# Nanobody substitutions against a Shewanella plasmid stabilisation system protein

Target sequence: MNNALEILYTEAFKADVKIAINWKSKVIGLAEARDLIKGLLRDIDNQIRLFPESGSQIDFVPIGVHYSALLKGDYRAVYKIEQDSSGKMTIYLLMFCHQRMDYQTLMRQRHMMKIMNK

Starting nanobody, numbered sequentially like the target: QVQLVESGGGLVQAGGSLRLSCAASERISSSDSMGWFRQAPGKEREFVAAIRWGDGNTDYADSVKGRFTISRDNNKNTISLQMNSLKPEDTAVYYCAARRVVYIGGQRQLKAHWGQGTQVTVSS

Backbone model:
Amino acid sequence: MNNALEILYTEAFKADVKIAINWKSKVIGLAEARDLIKGLLRDIDNQIRLFPESGSQIDFVPIGVHYSALLKGDYRAVYKIEQDSSGKMTIYLLMFCHQRMDYQTLMRQRHMMKIMNK
Amino acid sequence: QVQLVESGGGLVQAGGSLRLSCAASERISSSDSMGWFRQAPGKEREFVAAIRWGDGNTDYADSVKGRFTISRDNNKNTISLQMNSLKPEDTAVYYCAARRVVYIGGQRQLKAHWGQGTQVTVSS
């Protein structure tokens, strides 16, 4: 099966999801938190597959790197779009956080830490 | 390149309804999607709704879910947005968009195309 678009969940994104489930479980219980966040992840996946460009732009993107953010429920997903020379588009899910968090500052810090650790 | 022409915008009182339409100048393939975005003064453009052309799969922004319905007419290369229970917060320029697979120099690329927009104003 040929896919023009592939979505990859980074280890950082997966870790963020586990943290979000843990915090939400303290309010509504573990089973309910898992179901809620699993549903939000499915909705995020669907929106990206329908229209990768539907996310809001992140202002401080380095030249050649494009970050997007979208909101589902009380949570925000940050992703980037890459397209290789063959035309395949790959979406990297990078961060998952509550809508009240300053996700732009967090993304800059994670980006800077990645550059410094190289 | 495909041209997208919106129609149906206007002034309506809160609680009212409007129906937007968007016609594409070229055939939309089954793997392509079309959608609606909006931009209010002083705000970033935001996603409203999208539909996959081939299977009719849809998605909606949380702020419009249950009030707005996107639909397609395959015979006319047209999508519509039925907007019910309108609120002053829905006031914006509404843009039609298409995300298509195109071939440039033999290479497949995913491209987004945008219409010129149509004004929707919801008075309180």

Nothing here was assayed: all structures and effects on binding are a model's predictions.

## R108K

Is the R108K variant a stronger or weaker binder than the template, the best design so far?

Prediction: Neither; it binds equivalently. In CDR3, R108 rests against target A4, while lysine only grazes target N2, S86 and G87. Arginine's contact seems to contribute little. The starting design remains the template.

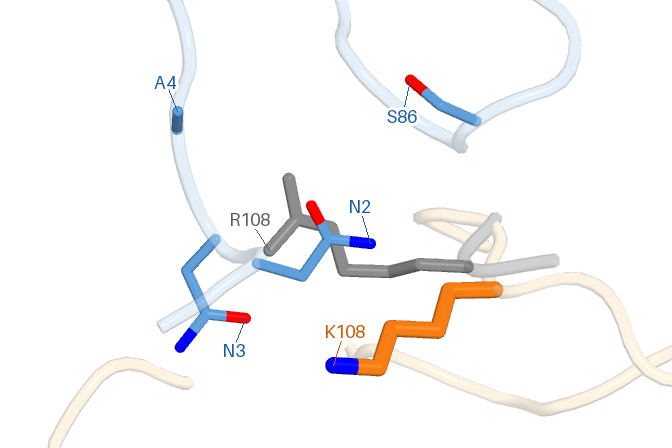
R108K near target N2, N3, A4 and S86, with the old side chain gray, the new one orange and target residues blue. Dashes in these pictures mark polar contacts in a single prediction; the text goes by what most predictions agree on, which may be fewer bonds.

## R52Y and A112G

Would R52Y with A112G hurt the binder's grip?

Prediction: Yes, severely, and both are dropped. In the template, CDR2's R52 hydrogen-bonds to the backbone of target R49 and lies against L50, while CDR3's A112 skims target F51 and E53. Tyrosine may fit poorly in arginine's place, but the variant yields no reliable pose to inspect.

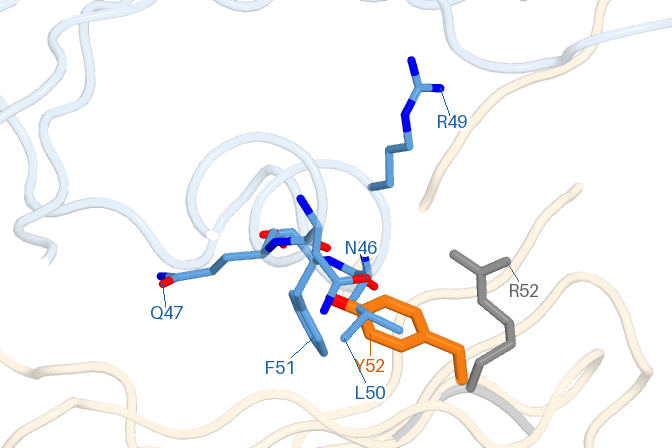
R52Y laid onto the template's pose, near target R49, L50 and F51.

## S33V and L110F

If we swap in S33V and L110F, does the binder hold on differently?

Prediction: Yes, it holds far less well, and the template stays. CDR1's S33 hydrogen-bonds to the backbone of target L50, and CDR3's L110 contacts target M89. Valine lacks serine's hydroxyl and phenylalanine is bulkier than leucine. Either could matter, and the model cannot place the variant with confidence.

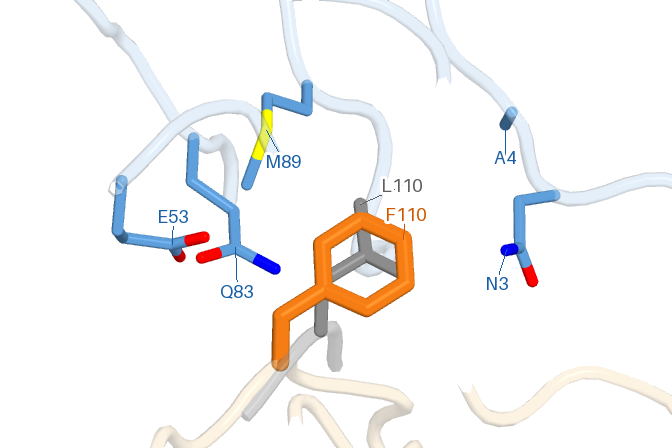
L110F near target A4, Q83 and M89.

## A50G and Q109T

Which better describes the A50G, Q109T variant: a stronger binder or a weaker one?

Prediction: A stronger binder, and it becomes the template. Glycine in CDR2 gives up alanine's packing against target L50. Threonine in CDR3 brushes target S86 and G87 as well as Q83, which glutamine already grazes.

Binder S33 now reaches target F51, and binder R99 hydrogen-bonds to the backbone of target R49, although binder R52, R99 and R108 each lose some packing. Smaller side chains may let the loops settle differently, but neither substitution can take sole credit.

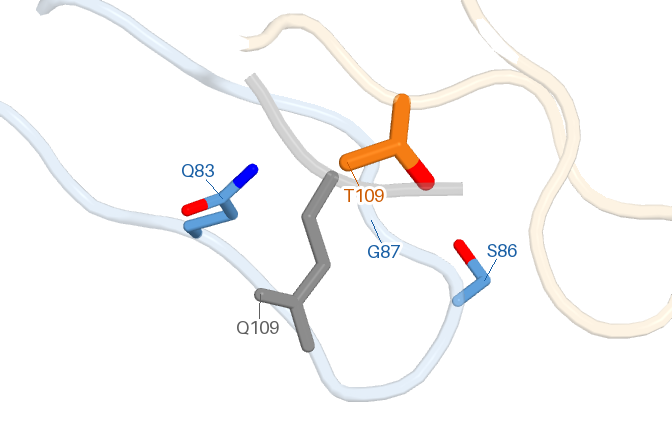
Q109T near target Q83, S86 and G87.

## A112E

Would A112E weaken the binder's hold?

Prediction: Yes, greatly, so alanine stays. A112 has no lasting contact with the target, whereas glutamate presses against target E53. Repulsion between the two negative charges is the likely cause.

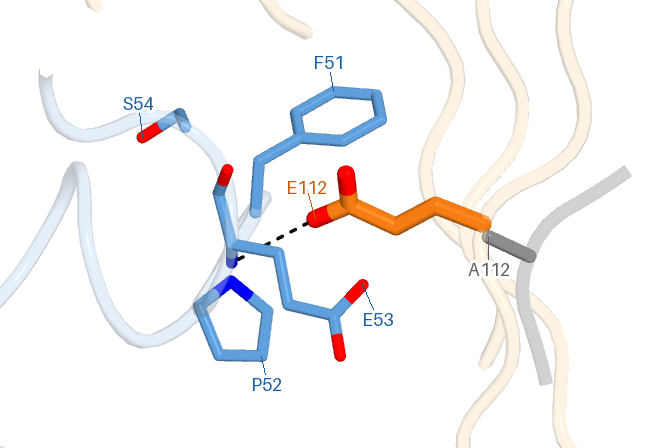
A112E near target F51, P52, E53 and S54.

## S33Y and A98L

With S33Y and A98L, does the binder hold on any differently?

Prediction: Yes, much more poorly, and neither is kept. Binder S33 sits against target L50 and F51, and CDR3's A98 just reaches F51. Larger side chains may crowd this patch, though no dependable pose emerges to show it.

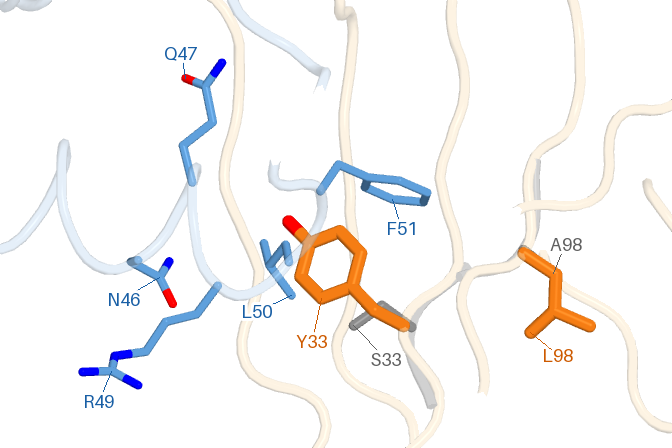
S33Y and A98L laid onto the template's pose, near target R49, L50 and F51.

## S30L and R99K

Is the S30L, R99K variant expected to bind more strongly or more weakly?

Prediction: More weakly, so the template stands. CDR1 position 30 makes no steady contact either way. In CDR3, R99 hydrogen-bonds to the backbones of target R49 and L50; lysine keeps only the R49 bond, while packing against L50, F51 and P52. Arginine's broader head may suit this backbone better, although S30L could also contribute.

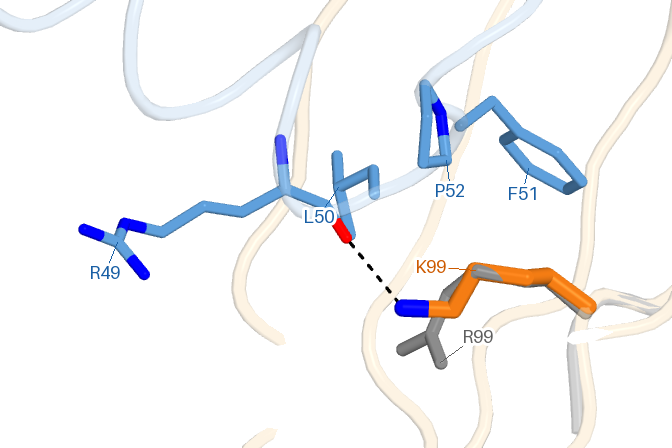
R99K near target R49, L50, F51 and P52.

## G35M and D59E

Would G35M with D59E hurt the grip on the target?

Prediction: Yes, badly; both are discarded. CDR1's G35 lies just within reach of target F51, perhaps leaving no room for methionine. CDR2's D59 forms a salt bridge with target K72 but sits near the like-charged target D43, and glutamate extends that negative charge farther. With no trustworthy pose, the cause remains open.

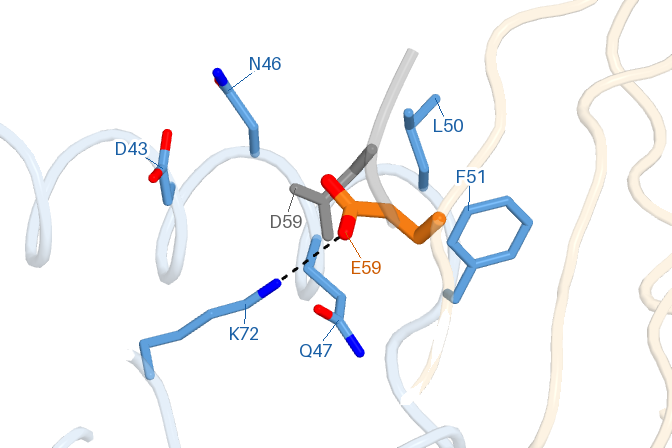
D59E near target D43, Q47 and K72.

## Y103I

If we swap in Y103I, does the hold change?

Prediction: Yes, it holds on better, and I103 joins the template. Neither residue at this CDR3 position makes steady contact with the target. Framework K65 gains a salt bridge with target D43, but so does the weaker S30L, R99K variant, so the contacts do not really explain the gain.

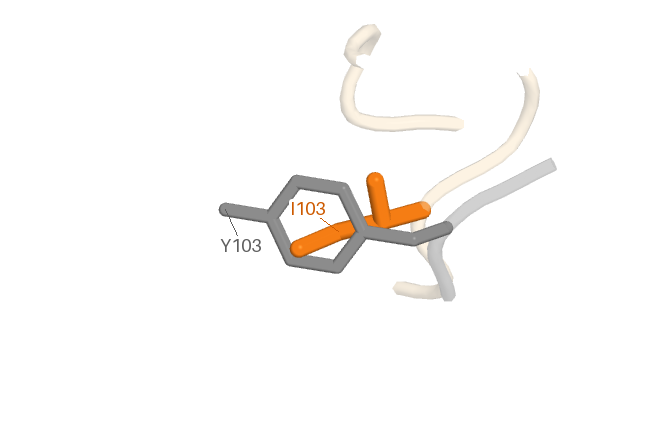
Y103I, with no target residue close enough to be drawn.

## S33D and D59Y

Does S33D with D59Y make a stronger binder or a weaker one?

Prediction: A much weaker one, and it is set aside. Aspartate at 33 loses serine's hydrogen bond to target L50 and its contact with F51. Tyrosine at 59 trades target Q47 and K72 for N46 and L50. The binder shifts, and framework Y60 loses its backbone hydrogen bond to target K72. New contacts, including a salt bridge from binder E44 to target R76, apparently cannot compensate.

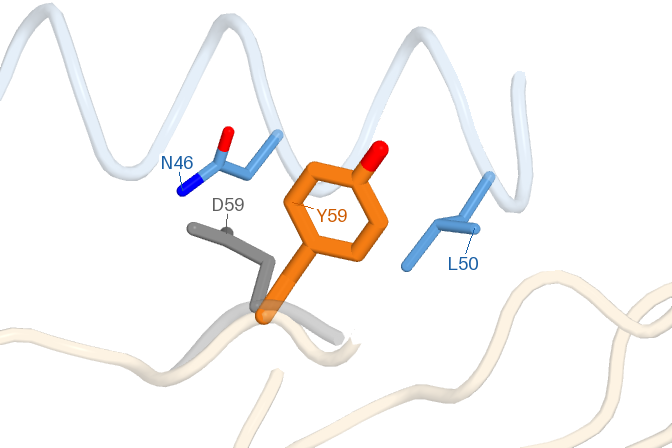
D59Y near target N46 and L50, with the old binder laid onto the new pose.

## D59A and R108P

Would D59A with R108P hurt the binder's grip?

Prediction: No, it would improve it, and both enter the template. Alanine still touches target Q47, giving up the K72 salt bridge but also the repulsion from D43. Proline lies against target N2, N3 and A4, where arginine contacts only A4, and may stiffen CDR3. Binder R52 also regains its contacts with target R49 and L50. Charge relief, better packing or both could account for the gain.

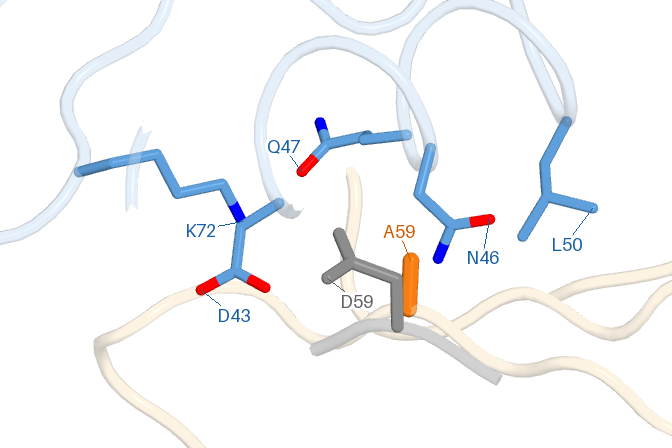
D59A near target D43, Q47 and K72.

## A59L and R99S

With A59L and R99S, does the binder hold on differently?

Prediction: Yes, far less well, so neither is carried forward. Leucine leaves target Q47 for N46 and L50, and the binder shifts, as it does in the variant carrying Y59. That suggests limited room at position 59. Serine at 99 hydrogen-bonds to target E53 but loses arginine's packing against P52, which may also be costly.

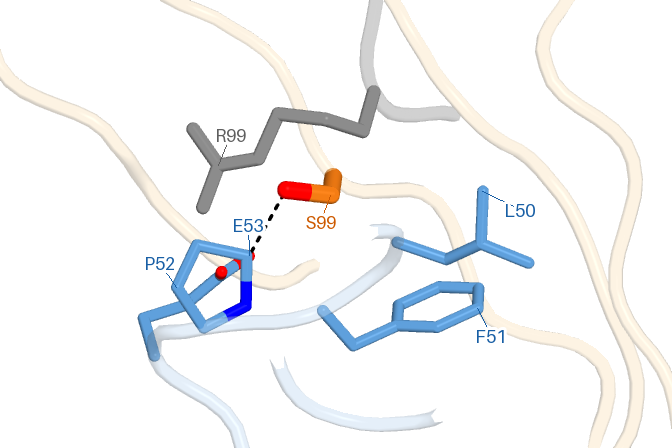
R99S near target F51, P52 and E53.

## S33I and A98W

Which better describes the S33I, A98W variant: stronger or weaker?

Prediction: Much weaker, and the template is unchanged. Isoleucine still packs against target L50 and F51 but cannot make serine's hydrogen bond. Tryptophan finds no steady contact, where alanine brushes F51. Binder R52 also loses target R49 and L50, suggesting that the added bulk disturbs neighboring loops.

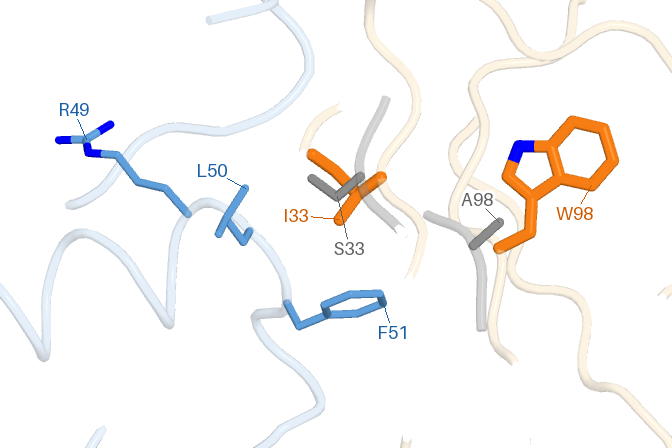
S33I and A98W near target R49, L50 and F51.

## N57R

Would N57R loosen the binder's hold?

Prediction: No, binding should hold steady, and N57 stays. This CDR2 asparagine hydrogen-bonds to target N46, whereas arginine simply rests against it. Binder R52 also loses its bond to target R49. Either the new packing compensates or these bonds count for little.

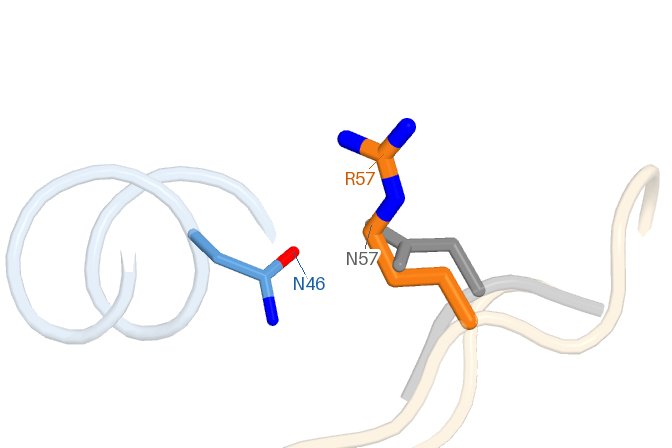
N57R beside target N46.

## S33V and T109Q

If we swap in S33V and T109Q, is the hold any different?

Prediction: Yes, it is far poorer, and both are rejected. Valine keeps the packing against target L50 and F51 without the hydrogen bond. Restoring glutamine at 109 exchanges contact with target G87 for a glancing touch on Q83, and binder P108 leaves target A4. Both CDR1 and CDR3 may contribute to the loss.

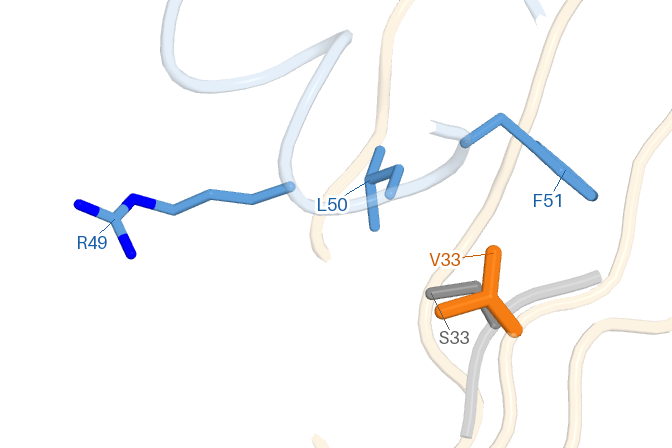
S33V near target R49, L50 and F51.

## S33R and R52G

Is the S33R, R52G variant expected to be stronger or weaker?

Prediction: Weaker, so the template stands. Glycine at 52 loses arginine's hydrogen bond to the backbone of target R49 and hardly reaches L50. The new R33 takes over that bond and packs against L50 and F51, but lacks serine's bond to L50. This partial replacement may explain why the loss is smaller than in the other variants at 33.

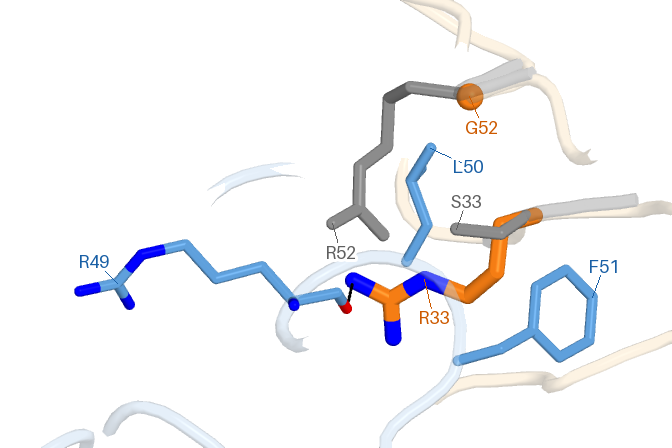
S33R and R52G near target R49, L50 and F51.

## M34S and G35Q

Would M34S with G35Q hurt the grip?

Prediction: Yes, severely, and neither is kept. Both CDR1 positions only skim target F51 in the template, and the variant has no convincing pose. M34 typically points into a nanobody's core, so serine may destabilize the fold, while glutamine at 35 may crowd target F51.

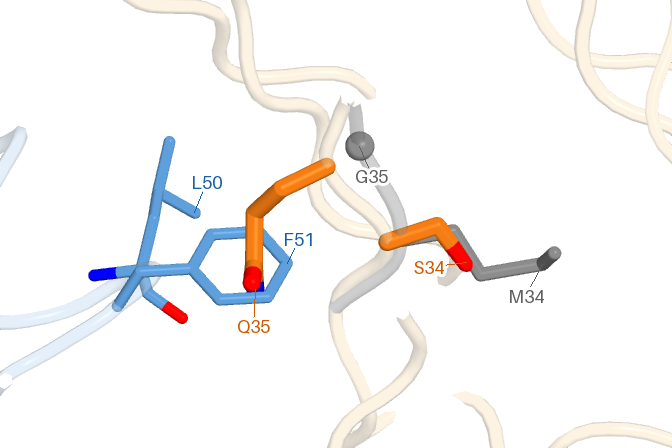
G35Q and M34S laid onto the template's pose, near target L50 and F51.

## L110P

With L110P, does the binder hold on any differently?

Prediction: Yes, it holds less well, so leucine stays. L110 nestles among target A4, L5, P52 and M89. Proline reaches only A4, and binder P108 loses its own contact there. This hydrophobic patch appears to need leucine's reach, though proline may also distort the loop.

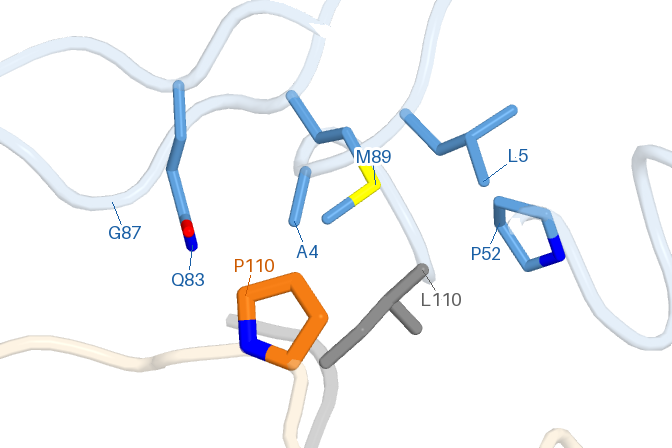
L110P near target A4, L5, P52 and M89.

## What this target wants

The best design carries A50G, D59A, Y103I, R108P and Q109T. It has a confidently modelled interface and is predicted to bind far better than the start.

Final sequence: QVQLVESGGGLVQAGGSLRLSCAASERISSSDSMGWFRQAPGKEREFVAGIRWGDGNTAYADSVKGRFTISRDNNKNTISLQMNSLKPEDTAVYYCAARRVVIIGGQPTLKAHWGQGTQVTVSS

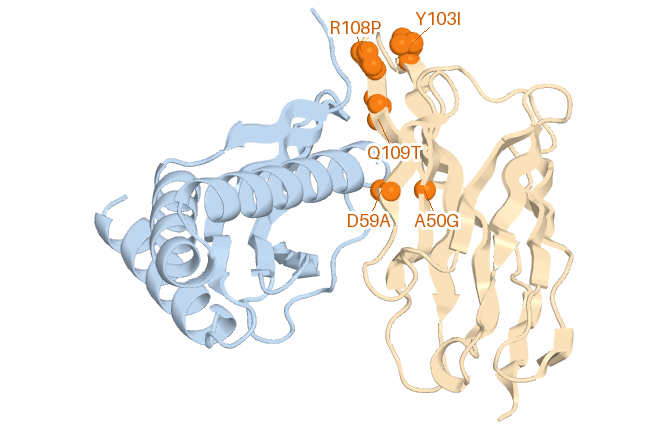
The final complex, with the target pale blue, the binder pale orange and side chains that differ from the start as orange spheres.

The interface centers on target R49 through P52, where the predictions favor hydrophobic packing combined with hydrogen bonds to the backbone. Binder S33 supplies a small hydroxyl, R52 and R99 supply long side chains, and F37 and A97 rest against target F51. Every variant changing 33, 52 or 99 fares worse, though each carries a second substitution. Small residues at binder 35, 50 and 98 also appear suitable, with the same caveat.

Near target D43, Q47 and K72, the predictions favor a small, neutral residue at binder 59, alongside backbone hydrogen bonds from binder T58 and Y60 and a salt bridge from K65. Binder 57 accepts either asparagine or arginine.

In CDR3, they favor leucine at 110 for the patch around target L5 and M89, with compact P108 against the target's N-terminus and T109 against its G87. Isoleucine is preferred over tyrosine at 103, for reasons the contacts leave unclear.

The predictions argue against negative charge beside target E53, shortening L110 to proline and, less certainly, crowding target L50 and F51 or placing a large side chain at binder 59.